Biochemist: The target is a TusC homolog from Gammaproteobacteria.

Target sequence: MTTLAFVFNSLPHSTAKGREGLDALLATSAFTEDIKVFFVGAGVNQLRQNQHSADVLSRDYISAFKLMELYDIEDVFVCEQSMLQYQLDSEQLVIGAQVVETGEIAKQLSLCHKVLTF

Starting binder sequence: GPSSEEEALREALRKFYDFLERYAAPYPDEIDRYIERFKEAARTDAEAAFELFVDIILLIQRLR

Co-folded model of the target and the binder:
């Protein structure tokens, strides 16, 4: 049984990575529940409610991360230090996620067999 | 197995195909063999198909 890590560590305006990562995550979740999701570094901004984005593209992107709960993806971790660095409060996240310190991120990531980065 | 497990497996494979159609299309020369192997595996060996799906994701990222 392979536990797969999805690590989002890039800025949300990177047009291919974030959307690709989300699409891969949701497809994988239809096959297996052995998934852990991590938002670290600049990637924490991918969960920010983005008031600068107009319209449909931004709305689709943010809405799709909310689907993680519907797809029973519960092991979702957000790095506390990265949130502080980017001045992001828990209230600004589009999802409920486990905001944890760097040590816990490292522990959870060490349990994963393969790591996909977006 | 049970029809719900079979249905879930079919749904997952459909999502894998949709992902590859969207994100692998720009790289036909380098990814073509992996996609052919994925399609072959998807007929009989869902675990192998999943492993190939993950490998293709990694390959796409290297090519970008």
């Amino acid at each position: 049984m392979t536990t797969l890590a999805f690590v989002f560590n890039s800025l949300p305006h990177s047009t291919a990575k974030g959307r690709e990562g989300l699409d891969a995550l949701l497809a994988t979740s239809a096959f297996t529940e052995d998934i852990k999701v991590f938002f670290v570094g600049a990637g924490v901004n991918q969960l920010r409610q983005n008031q600068h984005s107009a319209d449909v593209l931004s709305r689709d992107y943010i809405s799709a991360f909310k689907l993680m709960e519907l797809y029973d993806i519960e092991d979702v971790f957000v790095c506390e230090q990265s949130m502080l660095q980017y001045q992001l409060d828990s209230e600004q996240l589009v999802i409920g996620a486990q905001v944890v310190e760097t040590g816990e991120i490292a522990k959870q990531l060490s349990l994963c067999h393969k790591v996909l980065t977006f | 197995g049970p029809s719900s497990e079979e249905e879930a497996l079919r749904e997952a494979l459909r999502k894998f195909y949709d992902f590859l159609e969207r994100y692998a299309a720009p790289y036909p020369d380098e990814i073509d063999r992996y996609i052919e192997r994925f399609k072959e595996a998807a007929r009989t060996d869902a675990e192998a198909a999943f492993e190939l799906f993950v490998d293709i994701i990694l390959l796409i990222q290297r090519l970008r």

Structural biologist: Every structure and binding outcome we discuss comes from computation rather than experiment.

Biochemist: The first step is D32E, in the binder's helix 2. What happens?

Structural biologist: It is predicted to impair binding severely. Neither acid makes steady contact with the target, but the interface shifts elsewhere. Binder F16 loses target A27 and F31, and binder E47 also leaves F31, while binder Y23, F38 and F53 gain contacts. These shifts don't clearly explain so large an effect. The starting design remains the parent.

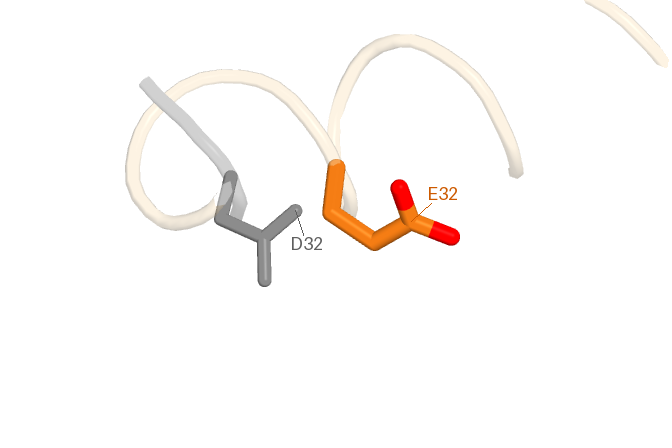
Binder D32E, with the old side chain gray and the new one orange; target residues, blue in close-ups, are too distant to appear here. In every panel, a dashed line is a polar contact in that particular model; the discussion ignores those that don't recur across predictions.

Biochemist: What about F53I and I60A, both in helix 3?

Structural biologist: The pair is much less likely to bind, by the model. In the parent, binder F53 rests against target A27, and binder I60 grazes target E20. The variant cannot be placed reliably, so its contacts are unknown. Both side chains shrink, which may remove hydrophobic packing, but their effects can't be separated.

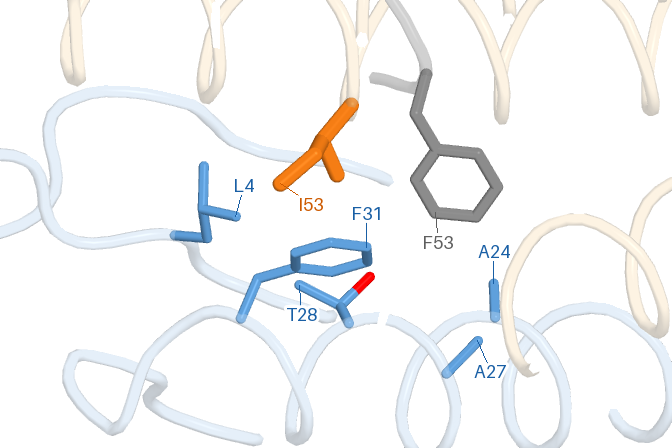
Binder F53I with target L4, A24, A27, T28 and F31.

Biochemist: And A8R with F16Q, in helix 1?

Structural biologist: Predicted affinity increases, and this becomes the parent. Binder A8 only brushes target A30, whereas the longer arginine hydrogen-bonds to its backbone. Binder Q16 keeps the phenylalanine's contact with target A27 but gives up F31. Elsewhere, binder Y23 loses target D23, and binder F53 loses target A27. The new hydrogen bond may outweigh these losses, though neither substitution is tested alone.

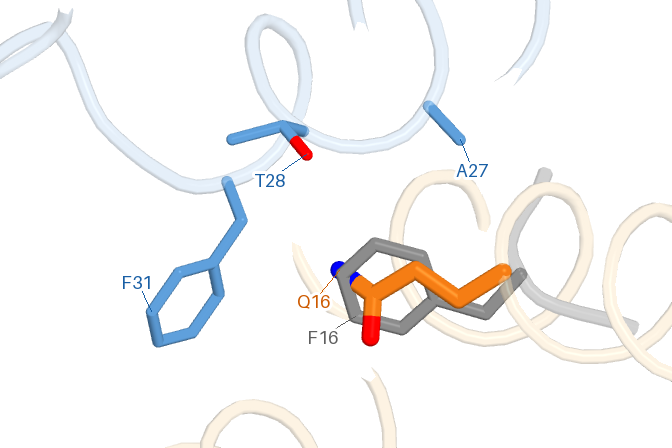
Binder F16Q beside target A27, T28 and F31.

Biochemist: How do E21L, D32E and E51D fare, one in each helix?

Structural biologist: They are expected to hurt badly, so the parent stays. None of these positions holds a steady target contact before or after, and the only gain is binder F50 against target L4. The contacts don't explain the result, although D32E also fares poorly alone.

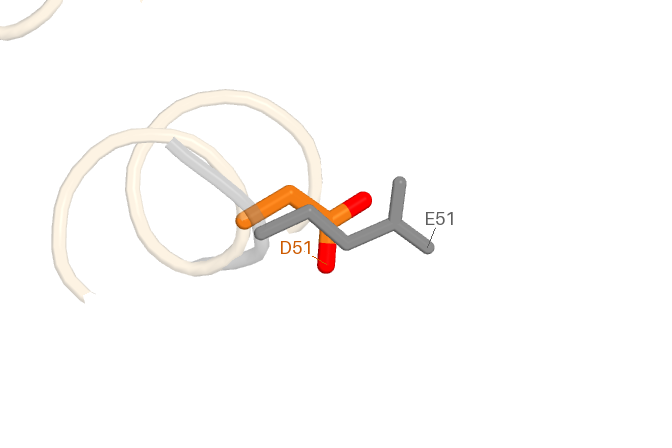
Binder E51D, with no target residue near enough to draw.

Biochemist: Next come F19N in helix 1 and F50E in helix 3.

Structural biologist: These are predicted to destabilize the complex greatly. Binder F19 lies across target E20, D23 and A24, while binder F50 meets target T28, F31 and T32. With both rings replaced by polar groups, no dependable arrangement emerges. Lost packing and the cost of burying a charge are both plausible causes.

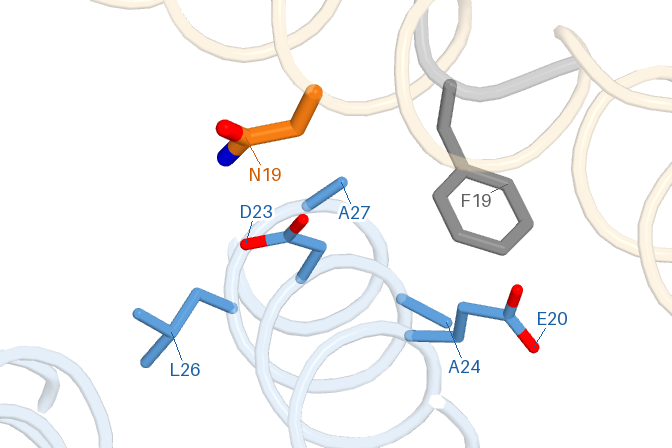
Binder F19N with target E20, D23, A24, L26 and A27.

Biochemist: What does F50N do on its own?

Structural biologist: It is predicted to improve binding and is carried forward. The asparagine keeps target F31 but releases T28 and T32. Binder L9 now reaches target A30, binder L13 reaches target F31, and binder V54 reaches target L116. Meanwhile, binder A12 loses target A30, and binder K15 loses target A27 and its hydrogen bond to target Y71. A smaller, neutral side chain may let the surrounding hydrophobic residues settle closer.

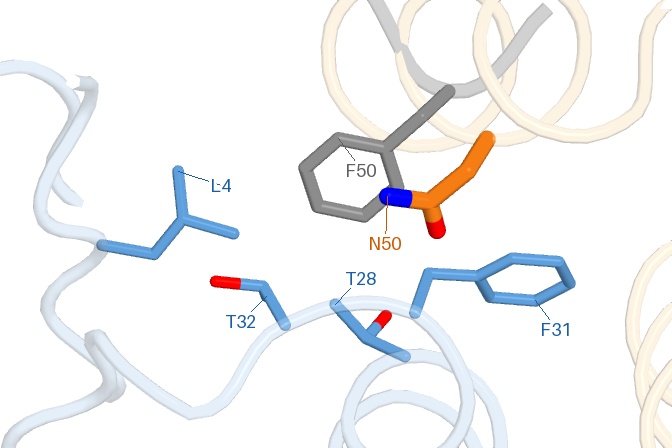
Binder F50N among target L4, T28, F31 and T32.

Biochemist: And R62A, near the end of helix 3?

Structural biologist: Predicted affinity is essentially unchanged, and the parent keeps its arginine. Neither side chain engages the target steadily, which suggests that this charge contributes little to the interface.

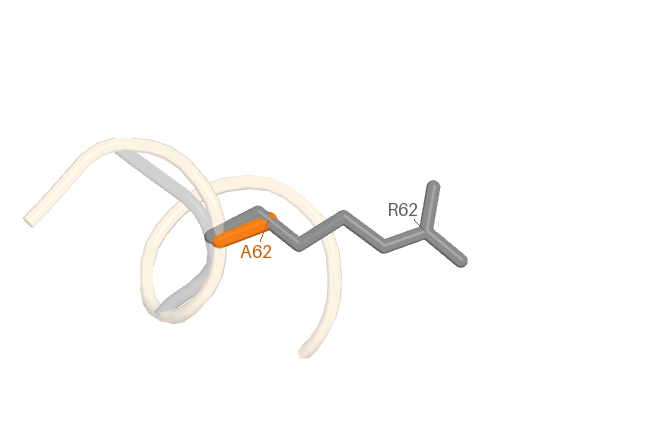
Binder R62A, with no target residue in drawing range.

Biochemist: The next step combines F38H in helix 2 with A46P and E47F in helix 3.

Structural biologist: That combination is predicted to stabilize the complex and becomes the parent. Binder E47 has no steady contact at this stage, but F47 lies against target F31. Proline at binder position 46 only skims that ring, where alanine sits against it, and position 38 stays off the interface. Binder R8 and Q16 pick up hydrogen bonds to the backbone of target A30 and A27, respectively. Aromatic packing is an appealing explanation, but the credit belongs to the group.

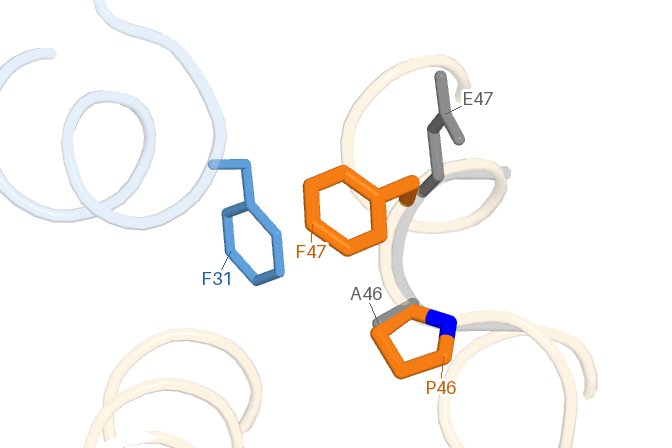
Binder A46P and E47F beside target F31.

Biochemist: What happens with F53D, in the middle of helix 3?

Structural biologist: Predicted affinity decreases sharply. In this parent, binder F53 covers target A24; with aspartate, the binder finds no reliable placement. Alanine's methyl group offers nothing to compensate a buried carboxylate, so the site probably needs hydrophobic bulk. The earlier variant containing the smaller isoleucine is consistent with that.

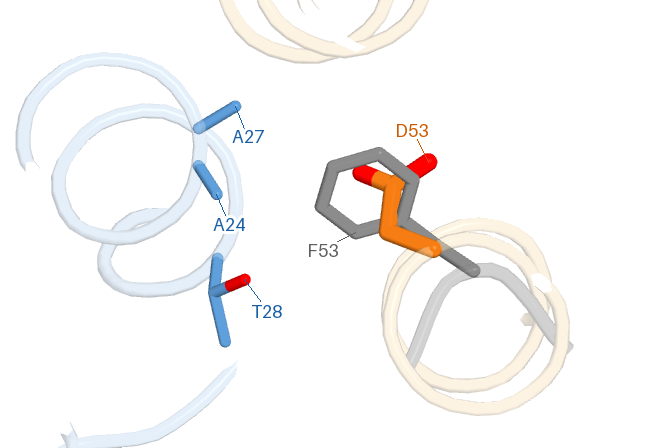
Binder F53D laid onto the parent's pose, with target A24, A27 and T28.

Biochemist: How about R64Q, in the binder's terminal loop?

Structural biologist: It is expected neither to help nor to hurt, and isn't kept. The arginine only grazes target E20, and glutamine has no steady partner. The starting design's salt bridge there is already absent, so there is probably little to lose.

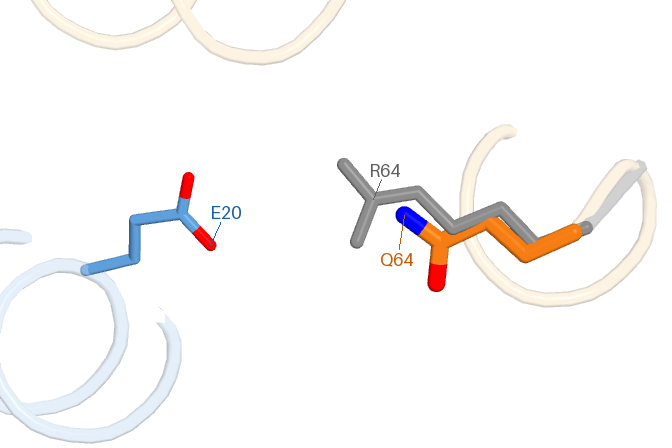
Binder R64Q near target E20.

Biochemist: Then K15S in helix 1, with F47I and L58F in helix 3?

Structural biologist: By the model, that variant is less likely to bind. Binder position 15 brushes target A27 either way, and binder F58 retains the leucine's contacts with target K114 and L116. However, binder I47 scarcely reaches target F31, and binder R8 loses its hydrogen bond to target A30. Weaker contact around that patch may be responsible, though no substitution is isolated.

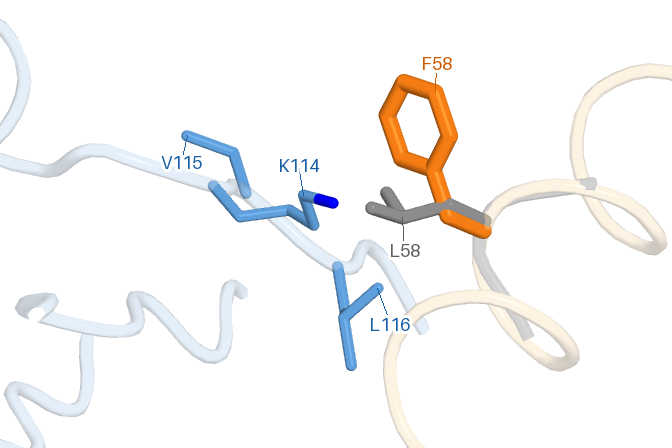
Binder L58F with target K114, V115 and L116.

Biochemist: What about K15L in helix 1, plus F53D and I57V in helix 3?

Structural biologist: Together they are predicted to impair binding greatly. In the parent, binder K15 skims target A27, binder F53 meets target A24, and binder I57 meets target L116. The variant's position is too uncertain to assign contacts. F53D alone has a similar outcome, so we learn little about the other two.

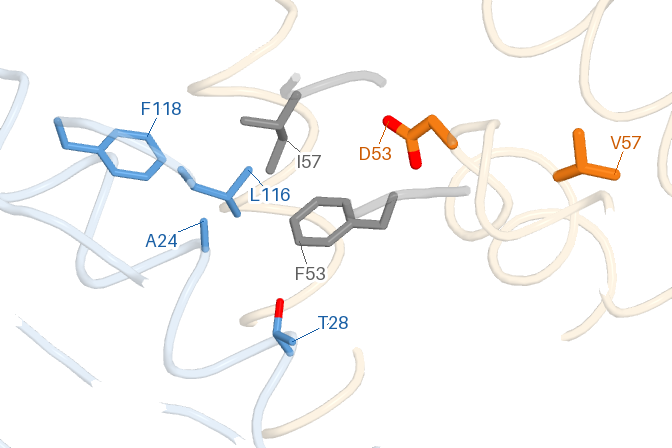
Binder I57V and F53D laid onto the parent's pose, with target A24, T28, L116 and F118.

Biochemist: And K15T in helix 1 with N50D in helix 3?

Structural biologist: This pair is expected to hurt, so it is set aside. Binder T15 makes fuller contact with target A27 than lysine does. Binder D50 keeps target F31 and adds a hydrogen bond to T28, while binder F53 gains target A27 and T28. Stripping water from a charged aspartate may cost more than those contacts return, but the threonine could also contribute.

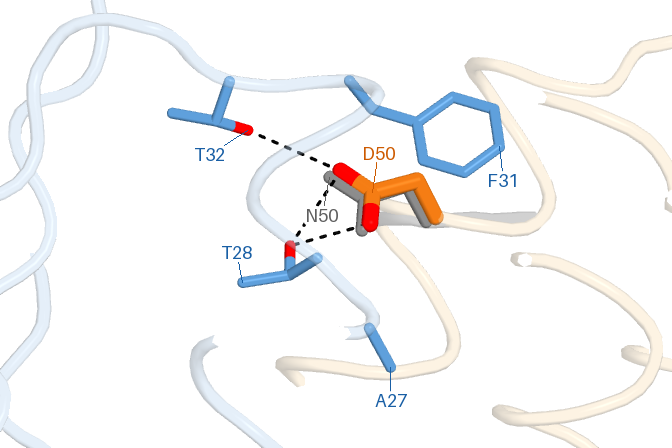
Binder N50D among target A27, T28, F31 and T32.

Biochemist: What does D55Y do, in helix 3?

Structural biologist: It is predicted to destabilize the complex substantially. Binder D55 forms a salt bridge with target K114, whereas tyrosine finds no steady contact. Since this substitution stands alone, it is good evidence that the charge pair matters in the model. The aspartate stays.

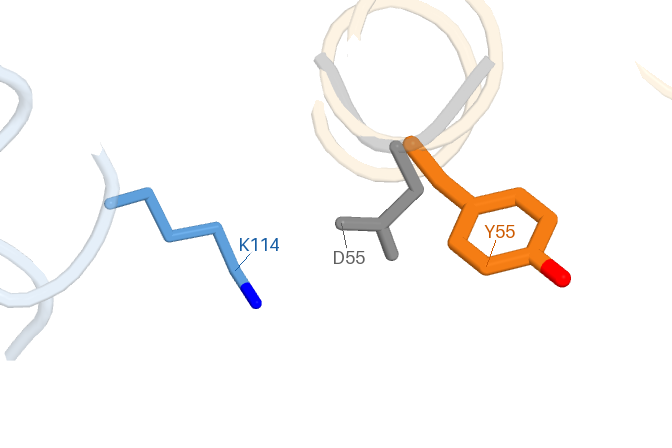
Binder D55Y beside target K114.

Biochemist: And L9I, in helix 1?

Structural biologist: The variant is about as likely to bind as the parent, by the model. Both isomers sit against target A30 and F31, although binder R8 loses its packing and hydrogen bond with A30. Either hydrophobic shape seems acceptable, and the parent retains leucine.

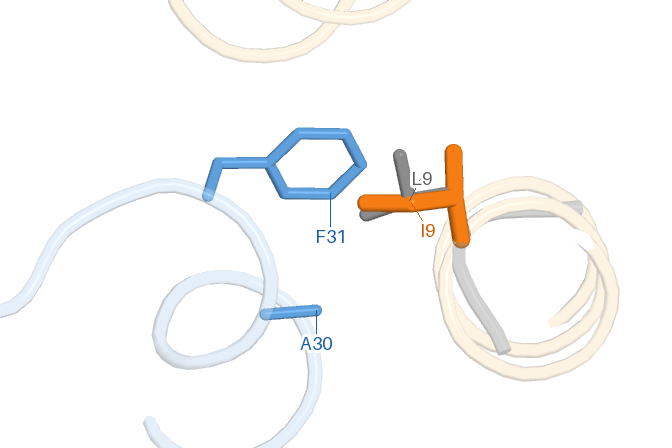
Binder L9I with target A30 and F31.

Biochemist: What comes of N50H, V54Q and Q61H, all along helix 3?

Structural biologist: Predicted affinity decreases. Binder H50 still touches target F31. Binder Q54 keeps target L4 but trades L116 for packing and a hydrogen bond with K114. Binder H61 contacts target T117 and F118, without glutamine's hydrogen bond to the T117 backbone, and binder Q16 gains packing against target A27. The lost backbone bond, or a polar group beside the target's leucines, might account for the decline.

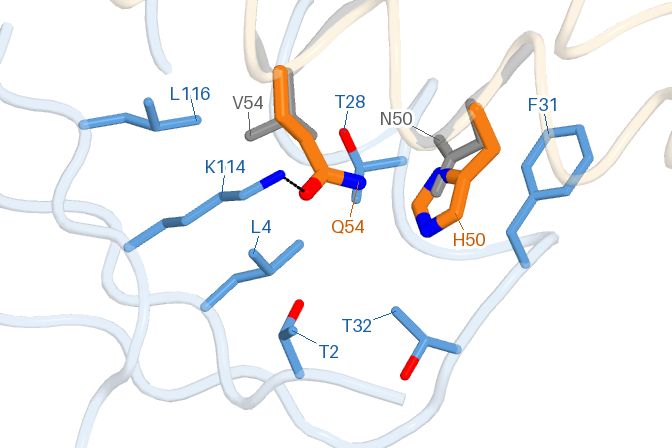
Binder V54Q and N50H with target residues including L4, F31, K114 and L116.

Biochemist: And A12V in helix 1, with N50M in helix 3?

Structural biologist: They are predicted to impair binding. Both positions keep target F31, with the valine adding target A27 and A30 and the methionine adding target T28. Binder F53 also gains target A27, but binder R8 loses its packing and hydrogen bond with target A30. The extra bulk may disturb the fit, though either substitution could be the cause.

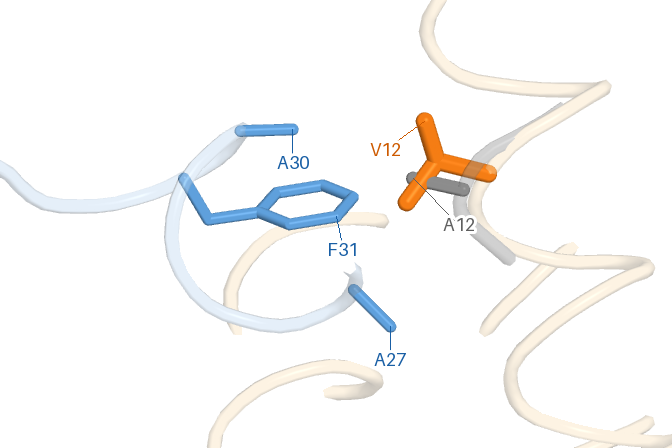
Binder A12V beside target A27, A30 and F31.

Biochemist: Which design comes out best overall?

Structural biologist: The one carrying A8R, F16Q, F38H, A46P, E47F and F50N. By the model, it is far more likely to bind than the starting design, and its interface is predicted with confidence.

Final binder sequence: GPSSEEERLREALRKQYDFLERYAAPYPDEIDRYIERHKEAARTDPFAANELFVDIILLIQRLR

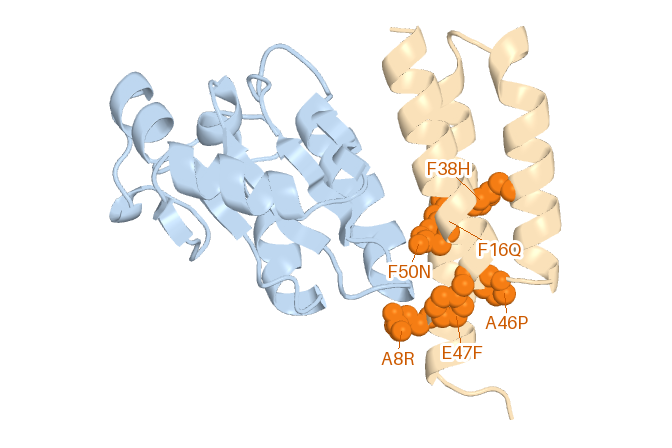
The whole final complex, with the target pale blue, the binder pale orange and side chains that differ from the start as orange spheres.

Biochemist: So what does this target want from a binder?

Structural biologist: The predictions favor hydrophobic packing from helices 1 and 3. Target F31 is surrounded by the binder's aliphatic L9 and L13, small A12, aromatic F47 and compact, neutral N50. The binder's F19 and F53 rings cover target A24, while its aliphatic V54, I57 and L58 gather around target L116.

Specific polar partners complete the modelled interface. Acidic binder D55 pairs with target K114, and basic binder R22 with target D23. Binder R8, Q16 and Q61 supply long side chains that hydrogen-bond to the target backbone at A30, A27 and T117, respectively.

The predictions argue most directly against aspartate at binder position 53, losing the D55 salt bridge and, for unclear reasons, D32E. Combined substitutions also caution against charge or added bulk at position 50, and against replacing the rings at 19 and 47. Extra contacts alone are no guarantee: the predictions favor keeping the hydrophobic fit together with its salt bridges and backbone hydrogen bonds.